The starting design is a nanobody modelled against a glutaredoxin domain-containing protein from Rhabditida. Its CDR3 runs along a target strand, while CDR1, CDR2 and part of the framework cover neighbouring loops.

Target sequence: MNGGYMGVARQNGGYGYSYRSYIERQSRRYPVMIYTLVQCVPCNRAKHLLATTYPDVPSHYLELVGVEDWQRQLQADLHQMTGQVTFPYIFVCGDFIGGASNLFEMHKSGQLRQVLNNCMPRQ

Starting nanobody: QVKLEESGGGLVQAGGSLRLSCAASERTDSIEYMAWFRQAPGAEREFVAVIRWNSGKTYYADSVKGRFTISRDNAKVTVYLQMNNLKREDTAVYFCAVILSSSPGGIIILQTYWGQGTQVTVSS

This is the structural model for those sequences.
């Protein structure tokens, strides 16, 4: 049953469960973690920027179709944690930075490279 | 990487039917969902239908409920879209999508891969 679902979501059969701890662990695991919808124009722009300009940076995605109850609960928890109501939710070095426009602004200012250099694994 | 081969598009009169197919190969052990999206001229790509691979549970866009059916053949690793009672509004390029899971470092991620698309044209 490792086949591609969130274990917490599969075990969550009732109200009151929260993905907050899961999001915190996941967003801090990688230098860039992005929660997206499968088809979303700003999400695709963010992915394109990272793929073309930051190929040295491990980026990870949780791409949702948005049709299952656990996916809607995950977004509700993201909304509560961040104050943002729309995808994408972008975390850099464990910190929520906003959506695609925020990522582009950090990129254009040079701040994105600086932040990533400070948190990248020593290799 | 996963490869997707789509087929079944074409020209059909309103009220008619078509069946789309999309076969996946490579990395097929990681499939979480397979889906159909479509893109009409001048519009953004939109969700049509999705099937959760292991359970077979299906979900549809409101605009196609009752007319379209998504199904799968596990052995062929193939997803189908049966489109009945087609309308001019259904004219679009239809894209197959596969959503793969992985667990680098024990934390699940989901990533989407797209087919090349197949044209469906519904004439009056």
């Amino acid at each position: 049953m490792n086949g591609g679902y969130m274990g917490v979501a599969r075990q969550n059969g009732g109200y009151g469960y929260s993905y907050r701890s899961y999001i915190e662990r996941q967003s801090r695991r990688y230098p860039v973690m992005i929660y997206t919808l499968v088809q979303c124009v700003p999400c695709n722009r963010a992915k394109h920027l990272l793929a073309t300009t930051y190929p040295d940076v491990p980026s990870h995605y949780l791409e949702l179709v948005g049709v299952e109850d656990w996916q809607r609960q995950l977004q509700a928890d993201l909304h509560q944690m961040t104050g943002q109501v729309t995808f994408p939710y972008i975390f850099v070095c464990g910190d929520f930075i906003g959506g695609a426009s925020n990522l582009f602004e950090m990129h254009k200012s040079g701040q994105l490279r600086q932040v990533l250099n400070n948190c990248m694994p020593r290799q | 990487q996963v490869k997707l081969e789509e087929s079944g598009g074409g020209l059909v009169q309103a009220g008619g039917s078509l069946r789309l197919s999309c076969a996946a190969s490579e990395r097929t052990d990681s499939i979480e969902y397979m889906a159909w999206f479509r893109q009409a001229p001048g519009a953004e790509r939109e969700f049509v239908a999705v099937i959760r691979w292991n359970s077979g549970k299906t979900y549809y866009a409101d605009s196609v409920k009752g007319r379209f059916t998504i199904s799968r053949d596990n052995a062929k690793v193939t997803v189908y879209l049966q489109m009945n009672n087609l309308k001019r509004e259904d004219t679009a390029v239809y894209f197959c999508a596969v959503i793969l899971s992985s667990s680098p470092g024990g934390i699940i991620i989901l990533q989407t891969y797209w087919g090349q698309g197949t044209q469906v044209t519904v004439s009056s």

Numbering is sequential along each chain, rather than by an antibody convention. All structures, and all gains or losses in binding, are computed rather than measured.

The binder's Leu110 pairs its backbone with target Tyr61 and Glu63. Binder Phe47, Val50 and Tyr59 cover target Val67, while binder Phe37, Thr112 and Trp114 gather around target Val38.

## Pro104Glu and Leu110Gln

In CDR3, Pro104 makes a backbone hydrogen bond to target Tyr30, and Leu110 rests against target Leu62 and Glu63. We would expect this variant to bind far more weakly than the starting design, which remains the working design. Glu104 still bonds to Tyr30, and Gln110 keeps the backbone pairing but loses the packing against Glu63. A polar amide may be a poor neighbour for Leu62, although either substitution could be responsible.

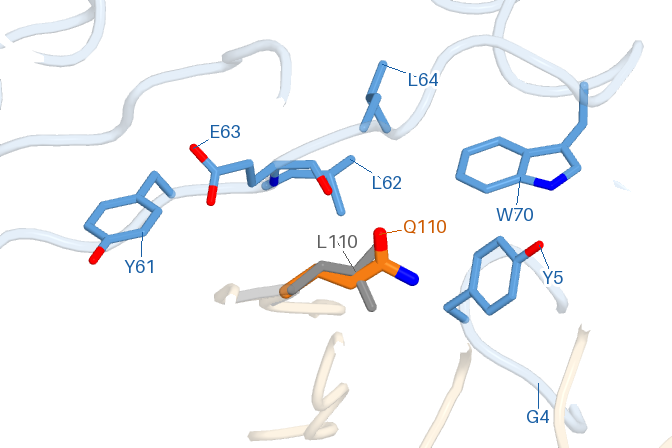
Leu110Gln near target Tyr61, Leu62 and Glu63, with the old side chain gray, the new one orange and target residues blue. In every panel, a dashed line is a polar contact in that particular model; the description keeps to bonds found in a majority of the models.

## Glu32Tyr and Gly105Pro

Glu32 in CDR1 lies against target Tyr5, while Gly105 in CDR3 grazes target Arg29. This form is predicted to grip the target more tightly and becomes the working design. The pose shifts, and Tyr32 both contacts and hydrogen-bonds to target Trp70, though binder Arg52 loses its salt bridge to target Glu68. The aromatic pairing is a plausible source of the gain, but Pro105, without a steady contact here, could help by stiffening the loop.

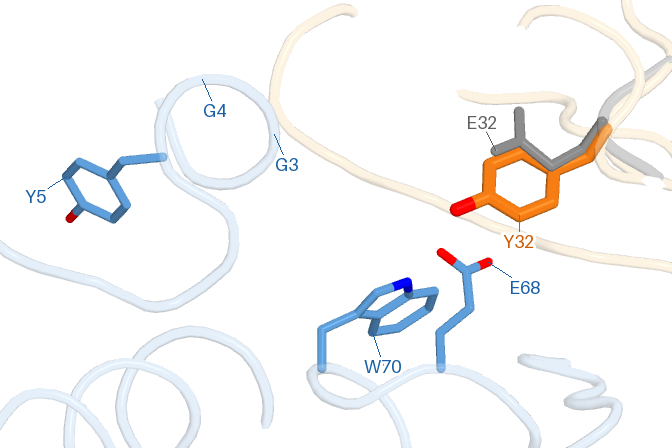
Glu32Tyr among target Tyr5, Glu68 and Trp70.

## Leu110Arg and Thr112Asn

Leu110 holds the target strand; nearby Thr112 touches target Val38 and hydrogen-bonds to target Glu63. Computed binding is greatly diminished, and the pair is dropped. No reliable pose emerges, so the cause is uncertain, but both substitutions trade nonpolar surface for polar groups beside hydrophobic target residues.

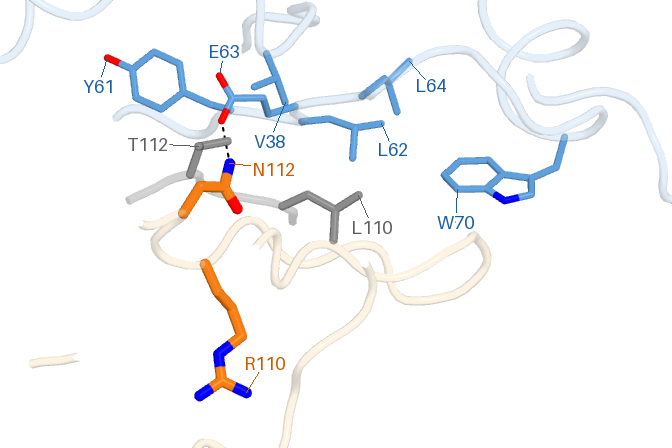
Thr112Asn and Leu110Arg near target Val38, Leu62 and Glu63.

## Val50Ile and Tyr59Leu

In CDR2, Val50 meets target Val65 and Val67, and Tyr59 meets target Val67 and Glu68. Predicted binding suffers badly, leaving the working design unchanged. The variant cannot be placed with confidence. Since both replacements are hydrophobic, shape may matter here: isoleucine adds bulk, while leucine lacks tyrosine's flat ring.

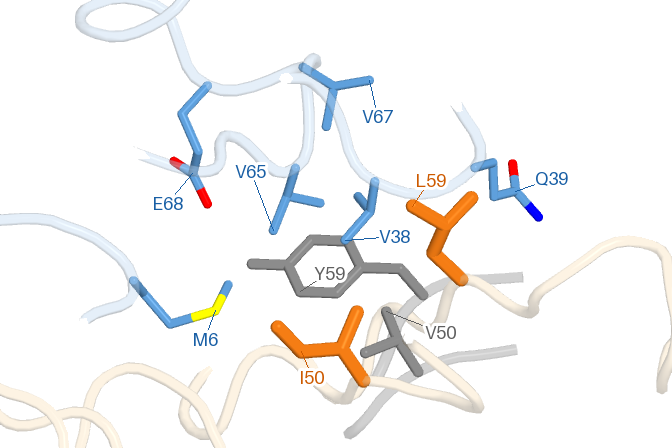
Val50Ile and Tyr59Leu beside target Val65, Val67 and Glu68.

## Ile109Met and Leu110Arg

Ile109 contacts target Met33, His60 and Tyr61, next to the strand-pairing Leu110. Introducing these substitutions sharply decreases the modelled affinity, and neither is kept. In the shifted pose, Met109 retains only Tyr61, while Arg110 touches target Glu63 without the backbone pairing. The opposite charges evidently do not make up for the disrupted strand contact.

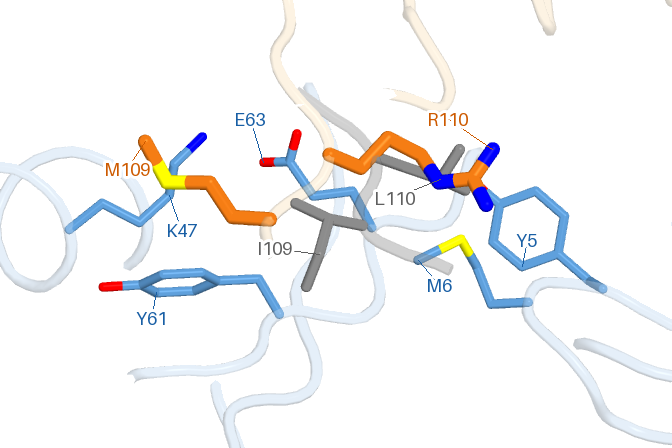
Leu110Arg and Ile109Met near target Tyr61 and Glu63, with the old binder laid onto the new pose.

## Tyr32Phe and Tyr59Asp

Tyr32 engages target Trp70, and Tyr59 lies over target Val67 and Glu68. We would expect much weaker binding, so both tyrosines stay. There is no dependable pose to inspect. Phenylalanine lacks the hydrogen-bonding hydroxyl, and aspartate would bring negative charge near Glu68; either might be costly.

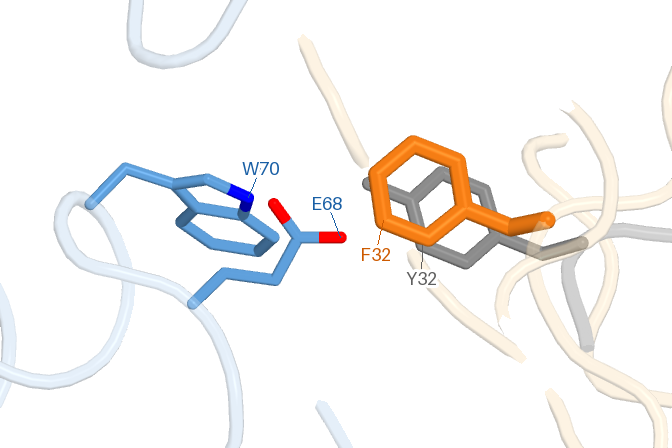
Tyr32Phe beside target Glu68 and Trp70.

## Leu110Asn and Gln111Lys

Leu110 sits against target Leu62 and Glu63, and Gln111 against target Tyr61. This form is predicted to hold the target far less tightly and is set aside. Asn110 keeps the backbone pairing with Tyr61 but loses Leu62, and Lys111 only brushes Tyr61. The pattern again suggests that position 110 needs a hydrophobic side chain.

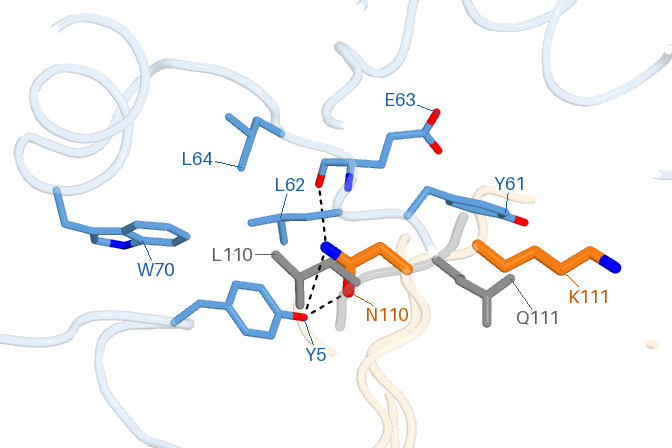
Leu110Asn and Gln111Lys along target Tyr61, Leu62 and Glu63.

## Tyr32Leu and Gly106Tyr

Tyr32 bonds to target Trp70, whereas Gly106 in CDR3 scarcely reaches target Arg25. Modelled binding is severely diminished, and the working design stands. With no trustworthy pose, the loss of the ring and hydroxyl at 32 cannot be separated from possible crowding at 106.

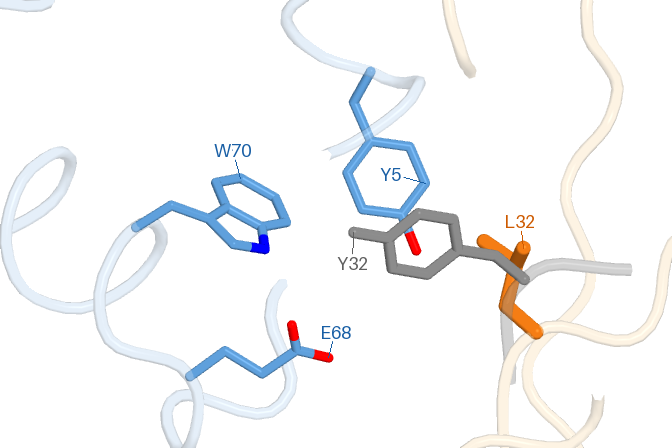
Tyr32Leu near target Tyr5, Glu68 and Trp70.

## Val50Ile and Thr112Trp

Val50 covers target Val65 and Val67, while Thr112 lies between target Val38 and Glu63. Computed binding is much reduced, and the variant is discarded. Its placement is uncertain, but both substitutions enlarge residues already in contact, so overcrowding is plausible, particularly from tryptophan.

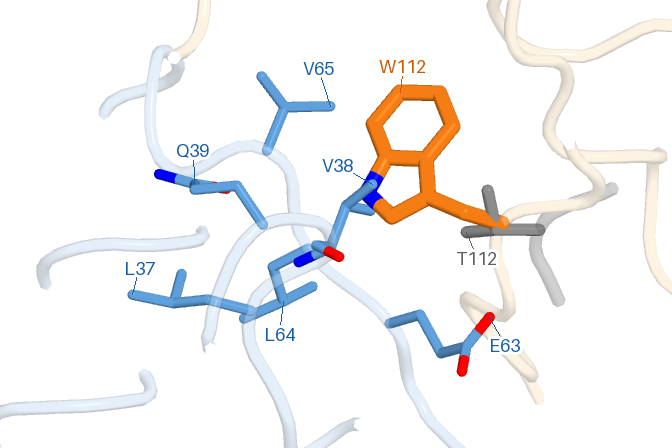
Thr112Trp near target Val38 and Glu63, with the variant laid onto the earlier design's pose.

## Gly106Leu and Ile108Trp

Gly106 lies just within reach of target Arg25; Ile108 touches target Leu62 and makes a backbone hydrogen bond to target Tyr22. Introducing this pair increases the predicted affinity, and both enter the working design. Leu106 rests on target Arg29. Trp108 spreads across target Gly3, Gly4, Met6, Leu62 and Trp70, its backbone now bonding to target Gln26. The broad indole probably fills space that isoleucine leaves open, though the two contributions are not separated.

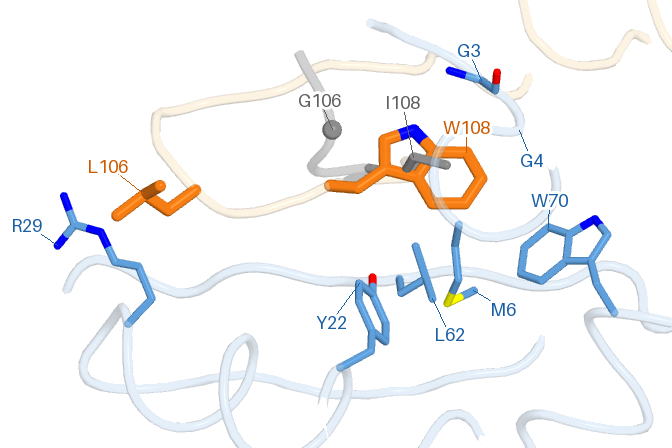
Ile108Trp and Gly106Leu among target Met6, Arg29, Leu62 and Trp70.

## Asp29Asn and Ser103Ala

Asp29 in CDR1 skims target Asn2, and Ser103 in CDR3 has no lasting contact. We would expect weaker binding, so neither substitution is retained. Neither new residue engages the target steadily, and binder Leu106 and Ile107 lose target Arg29 and His60, respectively. The local contacts offer no clear explanation.

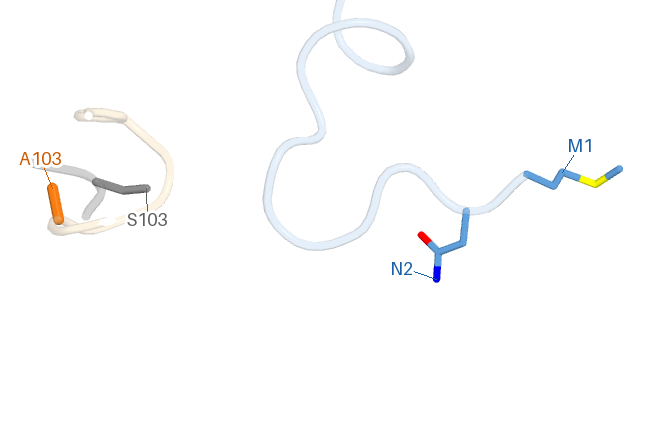
Ser103Ala near target Met1 and Asn2.

## Leu106Gly and Leu110Gln

Leu106 leans on target Arg29, and Leu110 on target Leu62 and Glu63. This form is predicted to grip much less tightly and is not adopted. Gly106 makes a backbone hydrogen bond to target Gln26, while binder Trp108 loses its own. Gln110 again preserves the backbone pairing, suggesting that pairing alone is not enough.

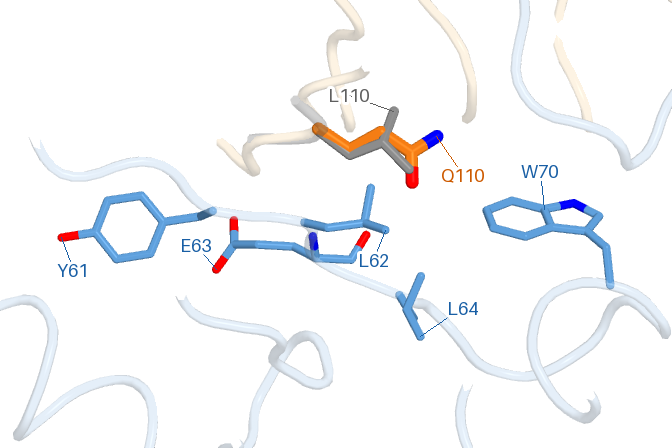
Leu110Gln beside target Tyr61, Leu62, Glu63 and Trp70.

## Tyr32Glu and Ser101Glu

Tyr32 now contacts target Gly3 and Trp70, and Ser101 in CDR3 lightly touches Gly3. Computed binding falls steeply, and the working design is kept. No convincing pose is found. Losing the aromatic contact may contribute, but the starting design docks with Glu32, so the added charge at 101 may matter too.

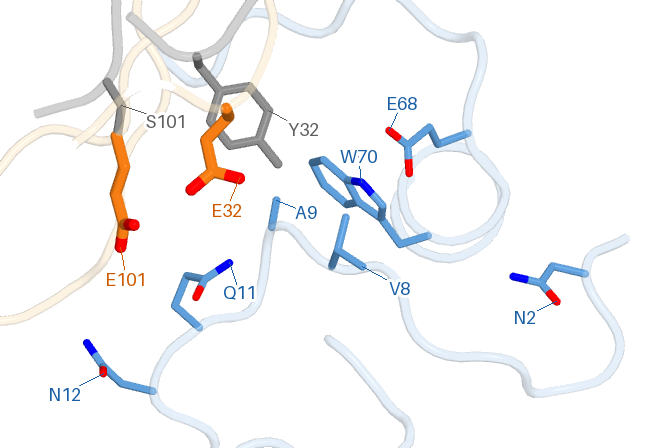
Tyr32Glu and Ser101Glu near target Asn2, Glu68 and Trp70.

## Leu106Gly and Thr112Val

Leu106 contacts target Arg29; Thr112 touches target Val38 and bonds to target Glu63 through both side chain and backbone. Predicted binding is enhanced, making this the working design. Val112 gives up the side-chain bond but keeps the other contacts, and binder Leu110 now packs against target Trp70 instead of Glu63. Valine, shaped like threonine but nonpolar, may better suit Val38. Gly106 only grazes Arg29, so leucine there seems dispensable, which points to Gln110 as the liability in the earlier Leu106Gly variant.

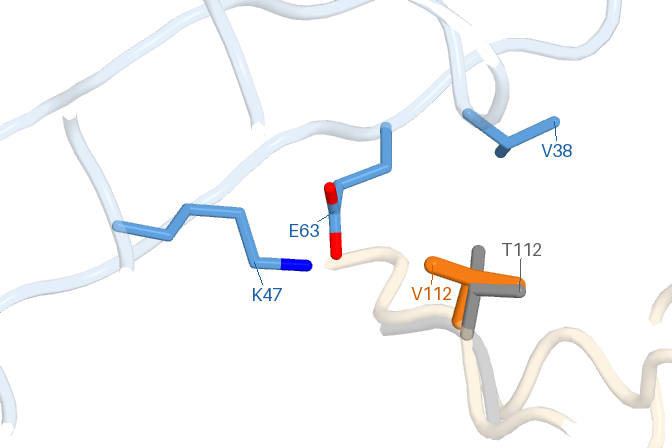
Thr112Val beside target Val38, Lys47 and Glu63.

## Gly106Ser and Ile107Arg

Gly106 is at the edge of target Arg29, while Ile107 nestles among target Gln26, Arg29, Tyr30 and His60. Introducing these substitutions lowers the modelled affinity, and both are rejected. Ser106 adds no appreciable contact. Arg107 loses the isoleucine's packing and approaches Arg29, making charge repulsion a likely cause.

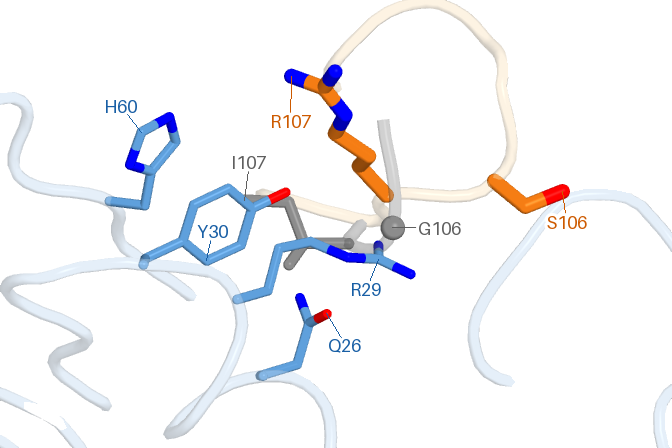
Ile107Arg and Gly106Ser among target Gln26, Arg29, Tyr30 and His60.

## Tyr32Met and Tyr33His

In CDR1, Tyr32 engages target Trp70, while Tyr33 touches target Val65 and hydrogen-bonds to target Glu68 and Gln71. We would expect far weaker binding, and the tyrosines remain. The pose is unresolved, but methionine has neither ring nor hydroxyl, and the shorter histidine may not reach Tyr33's partners.

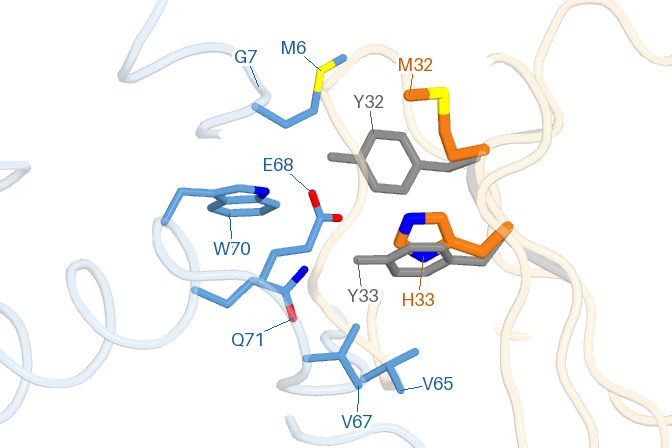
Tyr33His and Tyr32Met near target Glu68, Trp70 and Gln71, with the variant laid onto the earlier design's pose.

## Tyr33Leu and Ile107Gln

Tyr33 bonds to target Glu68 and Gln71, and Ile107 lies against the target surface around Arg29 and Tyr30. This form is predicted to hold far less tightly and is not carried forward. Without a credible pose, the explanation is tentative: leucine cannot make the tyrosine's side-chain hydrogen bonds, and glutamine makes a hydrophobic contact polar.

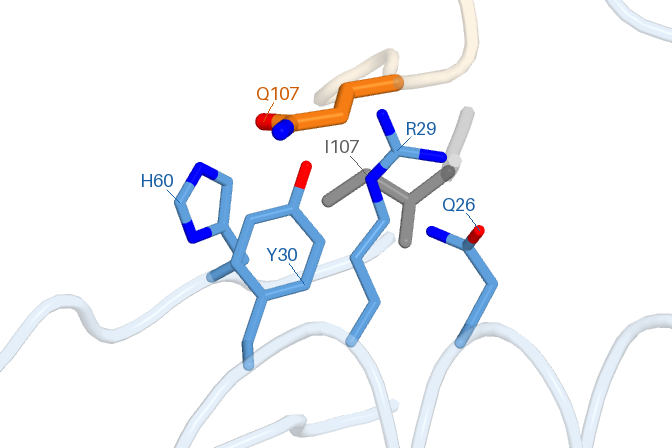
Ile107Gln among target Gln26, Arg29, Tyr30 and His60.

## What the target asks of a binder

The best design overall carries Glu32Tyr, Gly105Pro, Ile108Trp and Thr112Val. It has a confidently modelled interface and is predicted to bind far better than the starting design.

Final nanobody: QVKLEESGGGLVQAGGSLRLSCAASERTDSIYYMAWFRQAPGAEREFVAVIRWNSGKTYYADSVKGRFTISRDNAKVTVYLQMNNLKREDTAVYFCAVILSSSPPGIWILQVYWGQGTQVTVSS

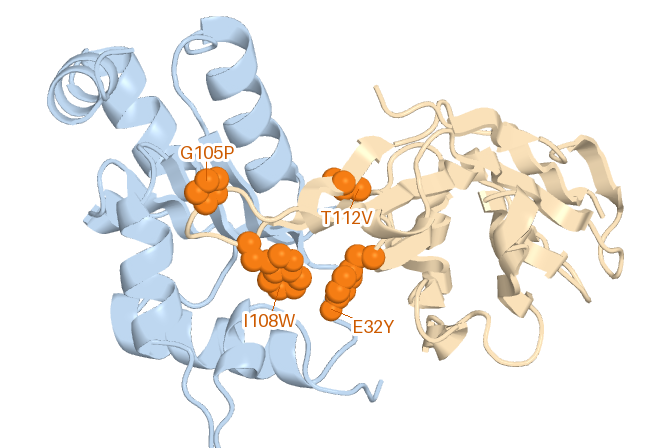
The final complex, with the target pale blue, the binder pale orange and side chains that differ from the start as orange spheres.

The predictions favor a largely hydrophobic CDR3 paired with the target strand at Tyr61 and Glu63. Binder Leu110 and the larger Trp108 cover target Leu62 and Trp70, Ile109 meets target His60 and Tyr61, and Ile107 lies by target Arg29 and Tyr30, to which the backbone of Pro105 now bonds. A compact, nonpolar Val112 joins Phe37 and Trp114 at target Val38.

Elsewhere, they favor tyrosines that combine packing with hydrogen bonding: Tyr32 for target Trp70, and Tyr33 for target Glu68 and Gln71. Binder Phe47, Val50 and Tyr59 are best left covering target Val67.

They disfavor polar or charged residues at binder positions 107 and 110, extra bulk at 50 and 112, and loss of the contacting tyrosines. Because every variant changes two positions, these preferences are firmest where a pattern recurs, as at 32 and 110.